The target was a Roadblock/LAMTOR2 domain-containing protein from a Chloroflexota bacterium.

Target sequence: MAQTIAAQLDKTLNDFERNVPHVQATAVVSTDGLVIASRLPSDVEEDRIGAMGAAILSISTRSGRELERGEMVRVLIEGTEGYILIRSVGEYAILVALVEKEVRLGLLFYEAKKCIQLLREIL

Starting nanobody, numbered sequentially along its chain: QVQLQESGGGLVQAGGSLRLSCKASGISSSKSISTWYRQAPGKERELVALITIRDITETVDSVKGRFTISRDNVQNTVYLEMNNLKPEDTAVYYCNAFVVRIVRHYWGQGTQVTVSS

Backbone model:
């Protein structure tokens, strides 16, 4: 069944959110920091999430390689109010997820990997 | 500066074949997701087929097995091979390129396909 790229991305993000309790927001952004698709609450600025996600992944990837940590798997930012998960999706895109502290990290990482595999097939 | 130019449309008898081309300039077809759409008079534009950056293809059920989308990166061109054409395939066909890195859609001007019975 063929659907638009926008519809396929939205379905994939929706399924990820349903499978992982405590996900607050998701976005697929380009490596240039532009938002391709998102499921954001109204108080989250789309432009900022895109720009921040791209910048953080870029710096983290270079740091990991320079310090000989190998290929980047994920960036996880832990704050007092929750986590930000950032992972590449192929060469040109990035998954960003905002999650609550109560999230089960093992489930989050497992489902994010599945989500990224599907996103790579769409993009 | 960016242009998509469709060609290859025309008049064809039912059961016949056509190959549409969408030649890109100003962007690389290999870094885009390309989609063919069609619009018959009085109807909404509908998706027909797409090809991803990784060359994964999808087609709608009504043309599955008859239409094939492909890409030639040397020619910077996306094709729609249409076989066993039916009168209901009559429409203006448009190509779209979505450049993922810059999140931009580009459209061609369309090419007419008319299938007579």
């Amino acid at each position: 069944m063929a659907q638009t790229i926008a519809a396929q991305l939205d379905k994939t993000l929706n399924d990820f959110e349903r499978n992982v309790p405590h996900v607050q927001a998701t976005a697929v952004v380009s490596t240039d920091g532009l938002v391709i698709a998102s499921r954001l609450p109204s108080d989250v600025e789309e432009d900022r999430i895109g720009a921040m996600g791209a910048a953080i992944l870029s710096i983290s990837t270079r740091s990991g390689r320079e310090l000989e940590r190998g290929e980047m798997v994920r960036v996880l930012i832990e704050g007092t109010e929750g986590y930000i998960l950032i992972r590449s999706v192929g060469e040109y895109a990035i998954l960003v997820a905002l999650v609550e502290k109560e999230v089960r990290l093992g489930l989050l990482f497992y489902e994010a990997k599945k989500c990224i595999q599907l996103l790579r097939e769409i993009l | 500066q960016v242009q998509l130019q469709e060609s290859g449309g025309g008049l064809v008898q039912a059961g016949g074949s056509l190959r549409l081309s969408c030649k890109a300039s100003g962007i690389s077809s290999s870094k885009s997701i390309s989609t063919w759409y069609r619009q018959a008079p009085g109807k909404e534009r509908e998706l027909v087929a797409l090809i991803t950056i990784r060359d994964i293809t999808e087609t709608v059920d009504s043309v599955k097995g008859r239409f094939t989308i492909s890409r030639d990166n040397v020619q910077n061109t996306v094709y729609l091979e249409m076989n066993n054409l039916k009168p209901e395939d009559t429409a203006v066909y448009y190509c779209n390129a979505f450049v993922v890195r810059i999140v931009r859609h580009y459209w061609g001007q369309g090419t007419q396909v008319t299938v007579s019975s």

All structures here were computed, and every effect on binding was inferred from those models rather than measured.

## Mutant 1: Ile33

The starting nanobody served as the first reference. We began in its CDR1, changing isoleucine 33 to tyrosine at a spot that rested against the target's Ile5 and Leu123. Predicted affinity decreased. The tyrosine kept Ile5, reached Ile122 and hydrogen-bonded to Gln8, but it left Leu123, and the binder's Ile53 lost the target's Tyr92. The ring was probably too bulky for this hydrophobic patch.

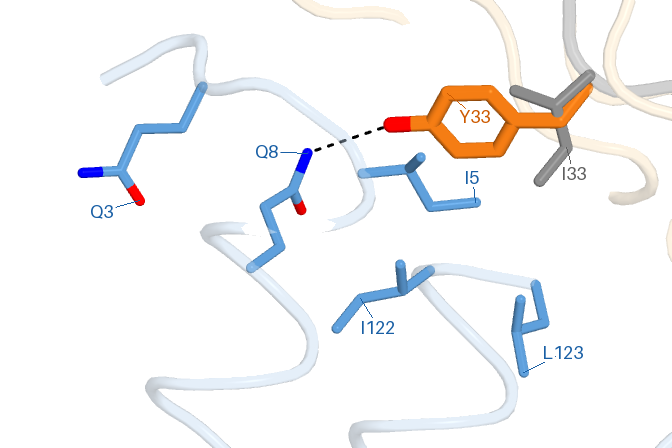
Isoleucine 33 (old side chain, gray) to tyrosine (new, orange), with target Gln3, Ile5, Gln8, Ile122 and Leu123 in blue. Only one of the repeated predictions is pictured each time, with dashes for its possible hydrogen bonds; the discussion ignores those that don't recur across predictions.

## Mutant 2: Arg54

In CDR2, we changed arginine 54 to methionine. The arginine lay against the target's Arg120, putting two positive charges close together. Computed binding went down sharply, and the model could no longer place the nanobody reliably. Removing a like charge would normally relieve repulsion, so the contacts did not explain this loss.

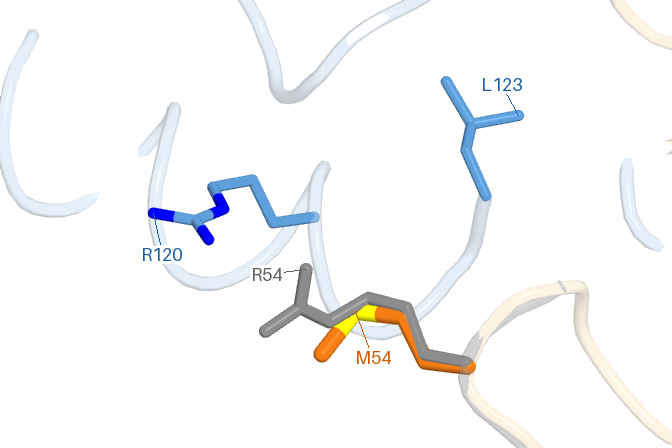
Arginine 54 to methionine, overlaid on the reference pose beside target Arg120 and Leu123.

## Mutant 3: Ile33

Next came isoleucine 33 to alanine, at the binder's contact with target Ile5 and Leu123. This mutant was expected to be a weaker binder. Alanine only grazed Ile5, although the binder's Thr52 now leaned on the target's Ile122. A lone methyl group likely left too much of the patch uncovered.

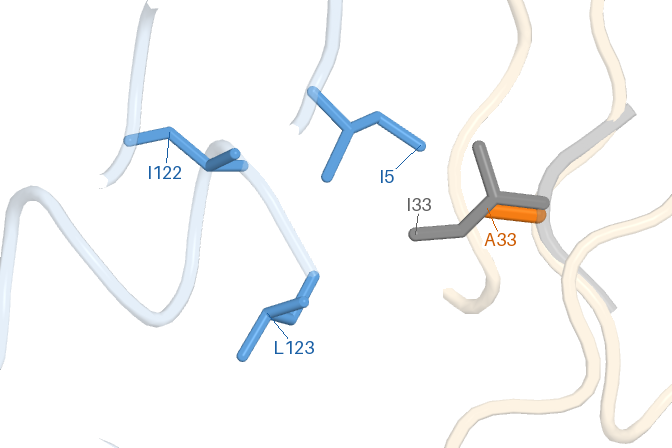
Isoleucine 33 to alanine, with target Ile5, Ile122 and Leu123.

## Mutant 4: Ser28 and Ile102

This mutant combined serine 28 to isoleucine in CDR1 with isoleucine 102 to threonine in CDR3. The serine had no lasting contact with the target, and the isoleucine only brushed its Asp32 and Leu34. Predicted binding was essentially unchanged, so we kept the reference. The new residues were just as peripheral, which presumably made their polarity matter little.

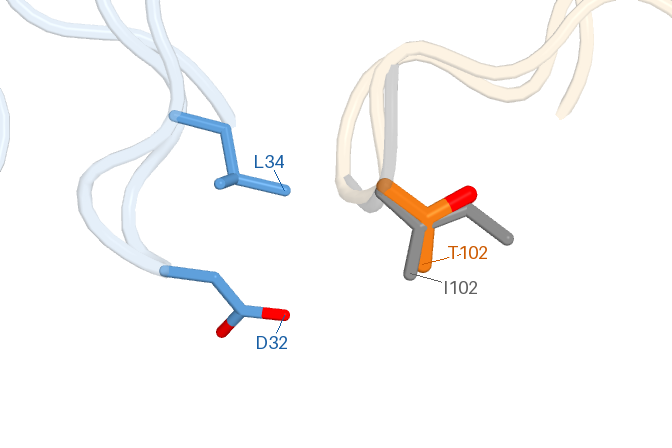
Isoleucine 102 to threonine, near target Asp32 and Leu34.

## Mutant 5: Arg54

We returned to the binder residue beside the target's Arg120 and changed arginine 54 to histidine. The edit was computed to be strongly unfavorable, and no dependable binding arrangement emerged. Like methionine, histidine is shorter than arginine and largely uncharged. Arginine's reach or its guanidinium group may have mattered, but the contacts could not show which.

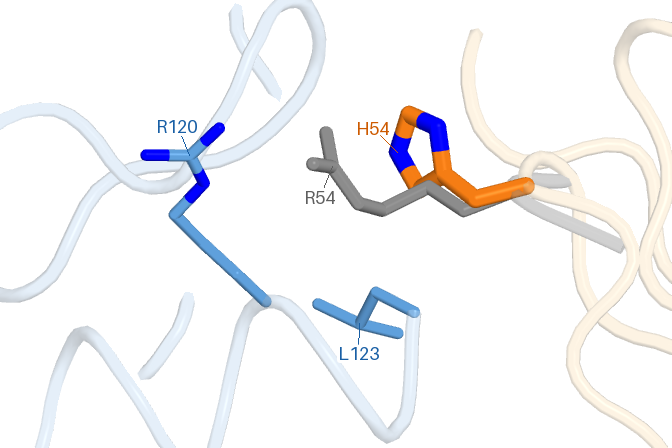
Arginine 54 to histidine, superimposed on the reference pose with target Arg120 and Leu123.

## Mutant 6: Ile53

One position earlier in CDR2, we changed isoleucine 53 to serine, replacing a side chain that touched the target's Tyr92 and Leu123. Computed binding stayed about level, and the edit was not kept. Serine hydrogen-bonded to the backbone of Leu123, perhaps offsetting the lost hydrophobic contact. The binder's Arg54 also came off the target's Arg120, suggesting that this contact alone did not account for the arginine's importance.

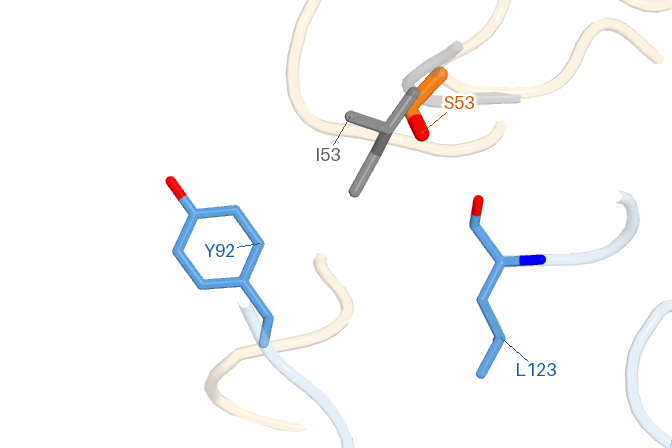
Isoleucine 53 to serine, with target Tyr92 and Leu123.

## Mutant 7: Asp55 and Glu58

Two CDR2 edits came together, aspartate 55 to glycine and glutamate 58 to glutamine. The aspartate had no regular partner on the target, while the glutamate touched its Ala2 and hydrogen-bonded to its Gln8. Predicted affinity increased, and this mutant became the reference.

Gly55 stayed clear of the target, and Gln58 kept the bond to Gln8. Shedding two negative charges may have helped, or glycine may have eased the loop's turn. This mutant alone could not divide the credit.

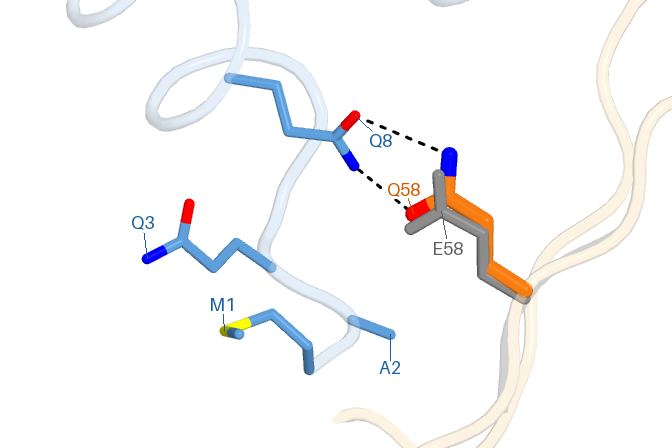
Glutamate 58 to glutamine, with target Met1, Ala2, Gln3 and Gln8.

## Mutant 8: Ser30

In the binder's CDR1, we changed serine 30 to arginine, at a position with no persistent target contact. Predicted binding was about the same, and the reference stood. Even the long arginine found no steady partner, so the added charge apparently had little to act on.

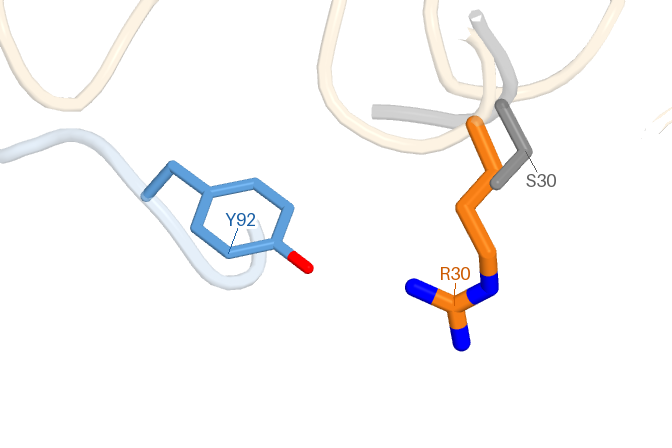
The binder's serine 30 to arginine, shown with target Tyr92.

## Mutant 9: Thr52

The next edit was threonine 52 to serine, in CDR2. The threonine only skimmed the last residues of the target chain, Glu121, Ile122 and Leu123. Computed binding went up, and Ser52 was carried into the new reference.

Serine formed a hydrogen bond to the backbone of Glu121, while at the target's Ile5 the binder's Phe98 took over from its Leu50. Dropping threonine's methyl group probably let the hydroxyl approach the backbone more closely.

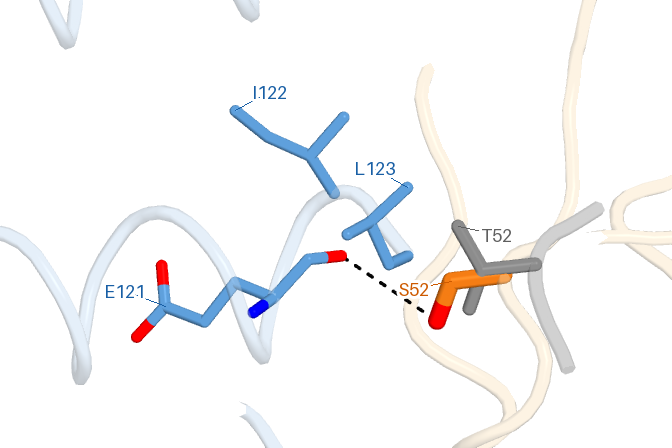
Threonine 52 to serine, with target Glu121, Ile122 and Leu123.

## Mutant 10: Ile33

Back in CDR1, we changed isoleucine 33 to asparagine, again at the contact with target Ile5 and Leu123. Predicted binding was greatly reduced, and the nanobody's placement became uncertain. Asparagine is not far from isoleucine in size, so polarity was the likely problem. Burying an amide among hydrocarbon side chains costs it hydrogen bonds to water.

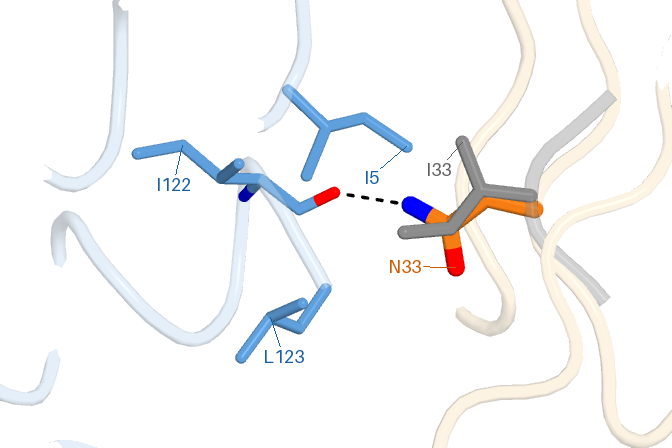
Isoleucine 33 to asparagine, with target Ile5, Ile122 and Leu123.

## Mutant 11: Ser52 and Val103

Here we paired serine 52 to tyrosine with valine 103 to tyrosine. The serine bonded to the target's Glu121 backbone, and the valine, in CDR3, sat against its Leu34, Val35 and Ile36. The mutant was expected to be a far weaker binder, with no trustworthy model of the complex. Either ring could have crowded a site that had held a small residue, so neither could be singled out.

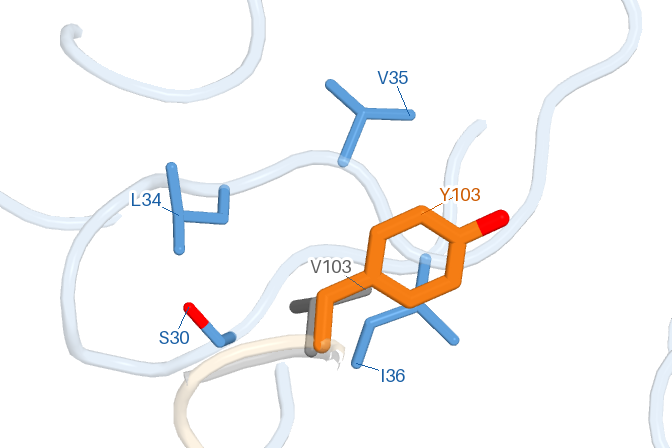
Valine 103 to tyrosine, with target Ser30, Leu34, Val35 and Ile36.

## Mutant 12: Val100

In CDR3, we changed valine 100 to isoleucine, adding one carbon to a residue that touched the target's Tyr92. The edit was computed to be unfavorable. Isoleucine kept Tyr92 and reached Leu123, but the binder's Ile53 lost its backbone hydrogen bond with Leu123, and its Val103 lost the target's Val35. The extra bulk seemed to gain a local contact by displacing others.

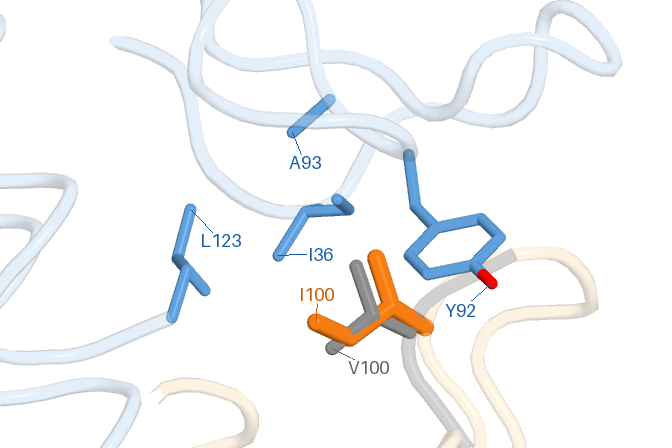
Valine 100 to isoleucine, with target Ile36, Tyr92, Ala93 and Leu123.

## Mutant 13: Gln58

We then changed glutamine 58 to glutamate, restoring the binder's original residue where glutamine hydrogen-bonded to the target's Gln8. Predicted affinity decreased. Glutamate lost that bond and made only glancing contact with Ala2, Gln3 and Gln8.

With Gly55 still in place, this isolated a preference for glutamine in the current reference. A neutral amide can both donate and accept hydrogen bonds, and it probably cost less to bury than a carboxylate.

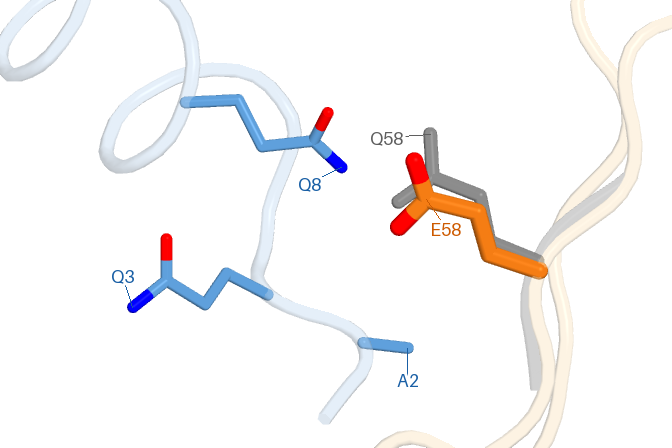
Glutamine 58 to glutamate, with target Ala2, Gln3 and Gln8.

## Mutant 14: Val100

At the binder's contact with target Tyr92, we next tried valine 100 to glutamine. Computed binding dropped steeply, and the model settled on no convincing complex. Glutamine is both longer and more polar than valine. Taken with the isoleucine result, this suggested a tight, nonpolar site.

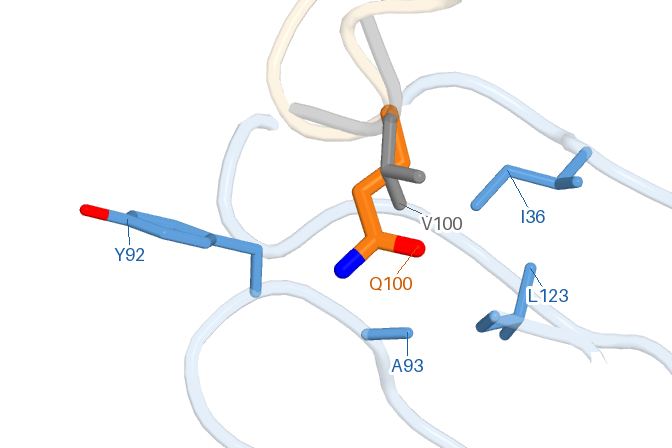
Valine 100 to glutamine, with target Ile36, Tyr92, Ala93 and Leu123.

## Mutant 15: Val103

Further along CDR3, we changed valine 103 to isoleucine, where the binder met the target's Leu34, Val35 and Ile36. Predicted affinity fell by a wide margin, and the binding mode could not be pinned down. Both residues are hydrophobic and beta-branched, so the likeliest explanation was a lack of room for even one more carbon.

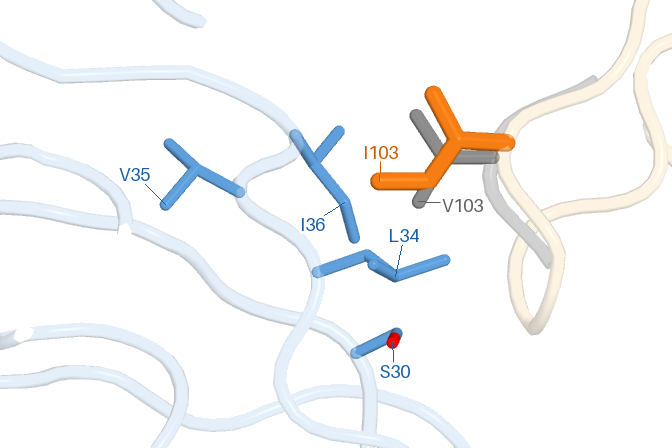
Valine 103 to isoleucine, with target Ser30, Leu34, Val35 and Ile36.

## Mutant 16: Ser52 and Arg54

This CDR2 mutant joined serine 52 to threonine with arginine 54 to proline. The serine bonded to the target's Glu121 backbone, and the arginine lay against its Arg120. Together the edits were computed to be highly unfavorable.

Threonine touched Ile122 and Leu123 without making the hydrogen bond, and proline hardly reached Leu123. Earlier mutants had favored both serine and arginine here, so each edit may have contributed.

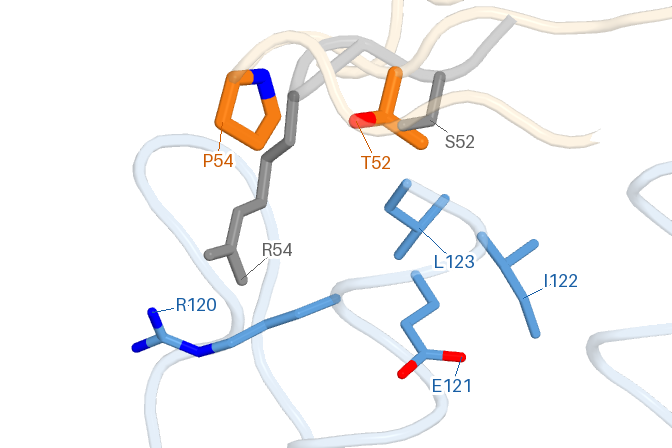
Serine 52 to threonine and arginine 54 to proline, with target Arg120, Glu121, Ile122 and Leu123.

## Mutant 17: Ser52

On its own, we changed serine 52 to lysine, at the binder's hydrogen bond to the target's Glu121 backbone. Predicted binding was much reduced.

Lysine kept that bond, added another to Gln8, and lay along Glu121 and Ile122. However, the binder's Leu47, Ile53 and Arg54 lost their respective contacts with the target's Ala2, Leu123 backbone and Arg120. The long side chain likely wedged CDR2 out of position.

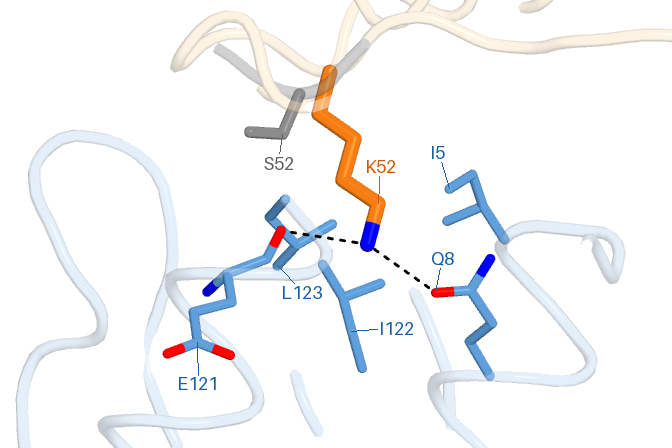
Serine 52 to lysine, with target Ile5, Gln8, Glu121, Ile122 and Leu123.

## Mutant 18: Ile56

Also in CDR2, we changed isoleucine 56 to valine. In this reference the isoleucine made only light contact with the target's Glu121. Predicted affinity hardly moved, and we retained isoleucine. Valine touched Glu121 just as lightly, so the missing carbon had probably contributed little.

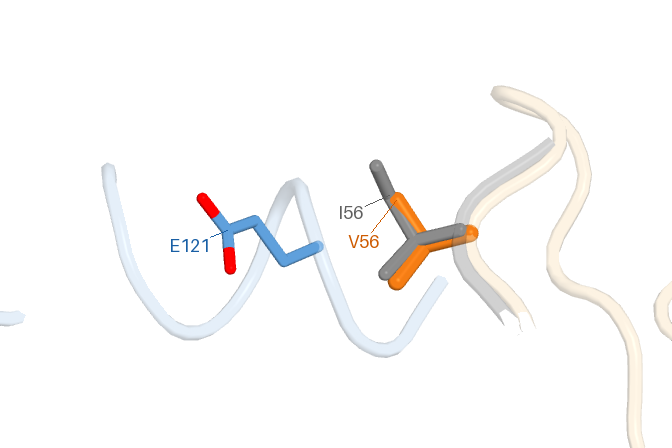
Isoleucine 56 to valine, beside target Glu121.

## Mutant 19: Ile33

In CDR1, we changed isoleucine 33 to valine, shortening the side chain that met the target's Ile5 and Leu123. Predicted binding was improved, and this mutant became the reference.

Valine kept both contacts and added Ile122. The binder's Leu50 also reached Ile122, its Phe98 reached Leu123, and its Gln58 bonded to the Glu121 backbone, although its Leu47 lost the target's Ala2. Valine apparently covered the patch as alanine could not, while letting the surfaces settle closer than isoleucine or tyrosine allowed.

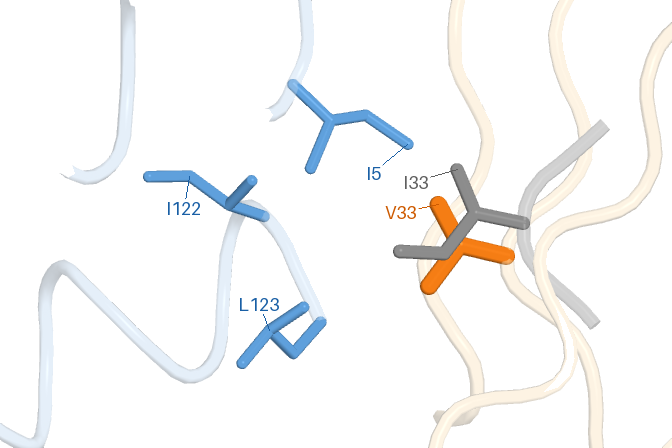
Isoleucine 33 to valine, with target Ile5, Ile122 and Leu123.

## The resulting design

That mutant was the best overall, carrying Val33, Ser52, Gly55 and Gln58. It was expected to be a much stronger binder than the starting nanobody, and its interface was modelled with confidence.

Final sequence: QVQLQESGGGLVQAGGSLRLSCKASGISSSKSVSTWYRQAPGKERELVALISIRGITQTVDSVKGRFTISRDNVQNTVYLEMNNLKPEDTAVYYCNAFVVRIVRHYWGQGTQVTVSS

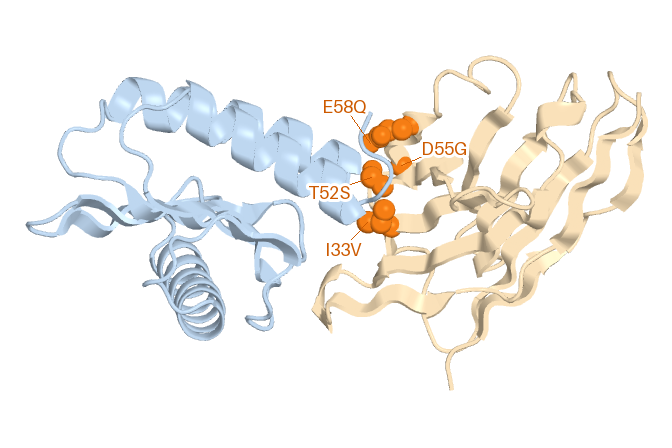
The whole final complex, with the target in pale blue, the binder in pale orange and the side chains that differ from the start as orange spheres.

## What the predictions favored

The predictions favored a close hydrophobic fit to the target's Ile5, Ile36, Ile122 and Leu123, supplied chiefly by the binder's Val33, Leu50 and Phe98. Alongside these, the binder's Val100 met the target's Tyr92, and its Val103 met Leu34 and Ile36. Valine was the best residue tried at all three positions varied here, 33, 100 and 103.

Among the binder's polar residues, the models preferred a small serine at 52, near the end of the target chain, and a neutral glutamine at 58, bonding to the target's Gln8 and Glu121 backbone. They also favored keeping Arg54, despite the like charge nearby. The binder's Arg101 formed a salt bridge with the target's Asp32 and a backbone hydrogen bond with its Ser30, but was never varied. Binder positions 28, 30, 53, 56 and 102 tolerated the edits tried.

The predictions argued against amides at binder positions 33 and 100, too small a side chain at 33, a negative charge at 58, and added bulk at 33, 52, 100 or 103. Larger side chains could make new contacts of their own, yet computed binding fell as neighboring contacts gave way.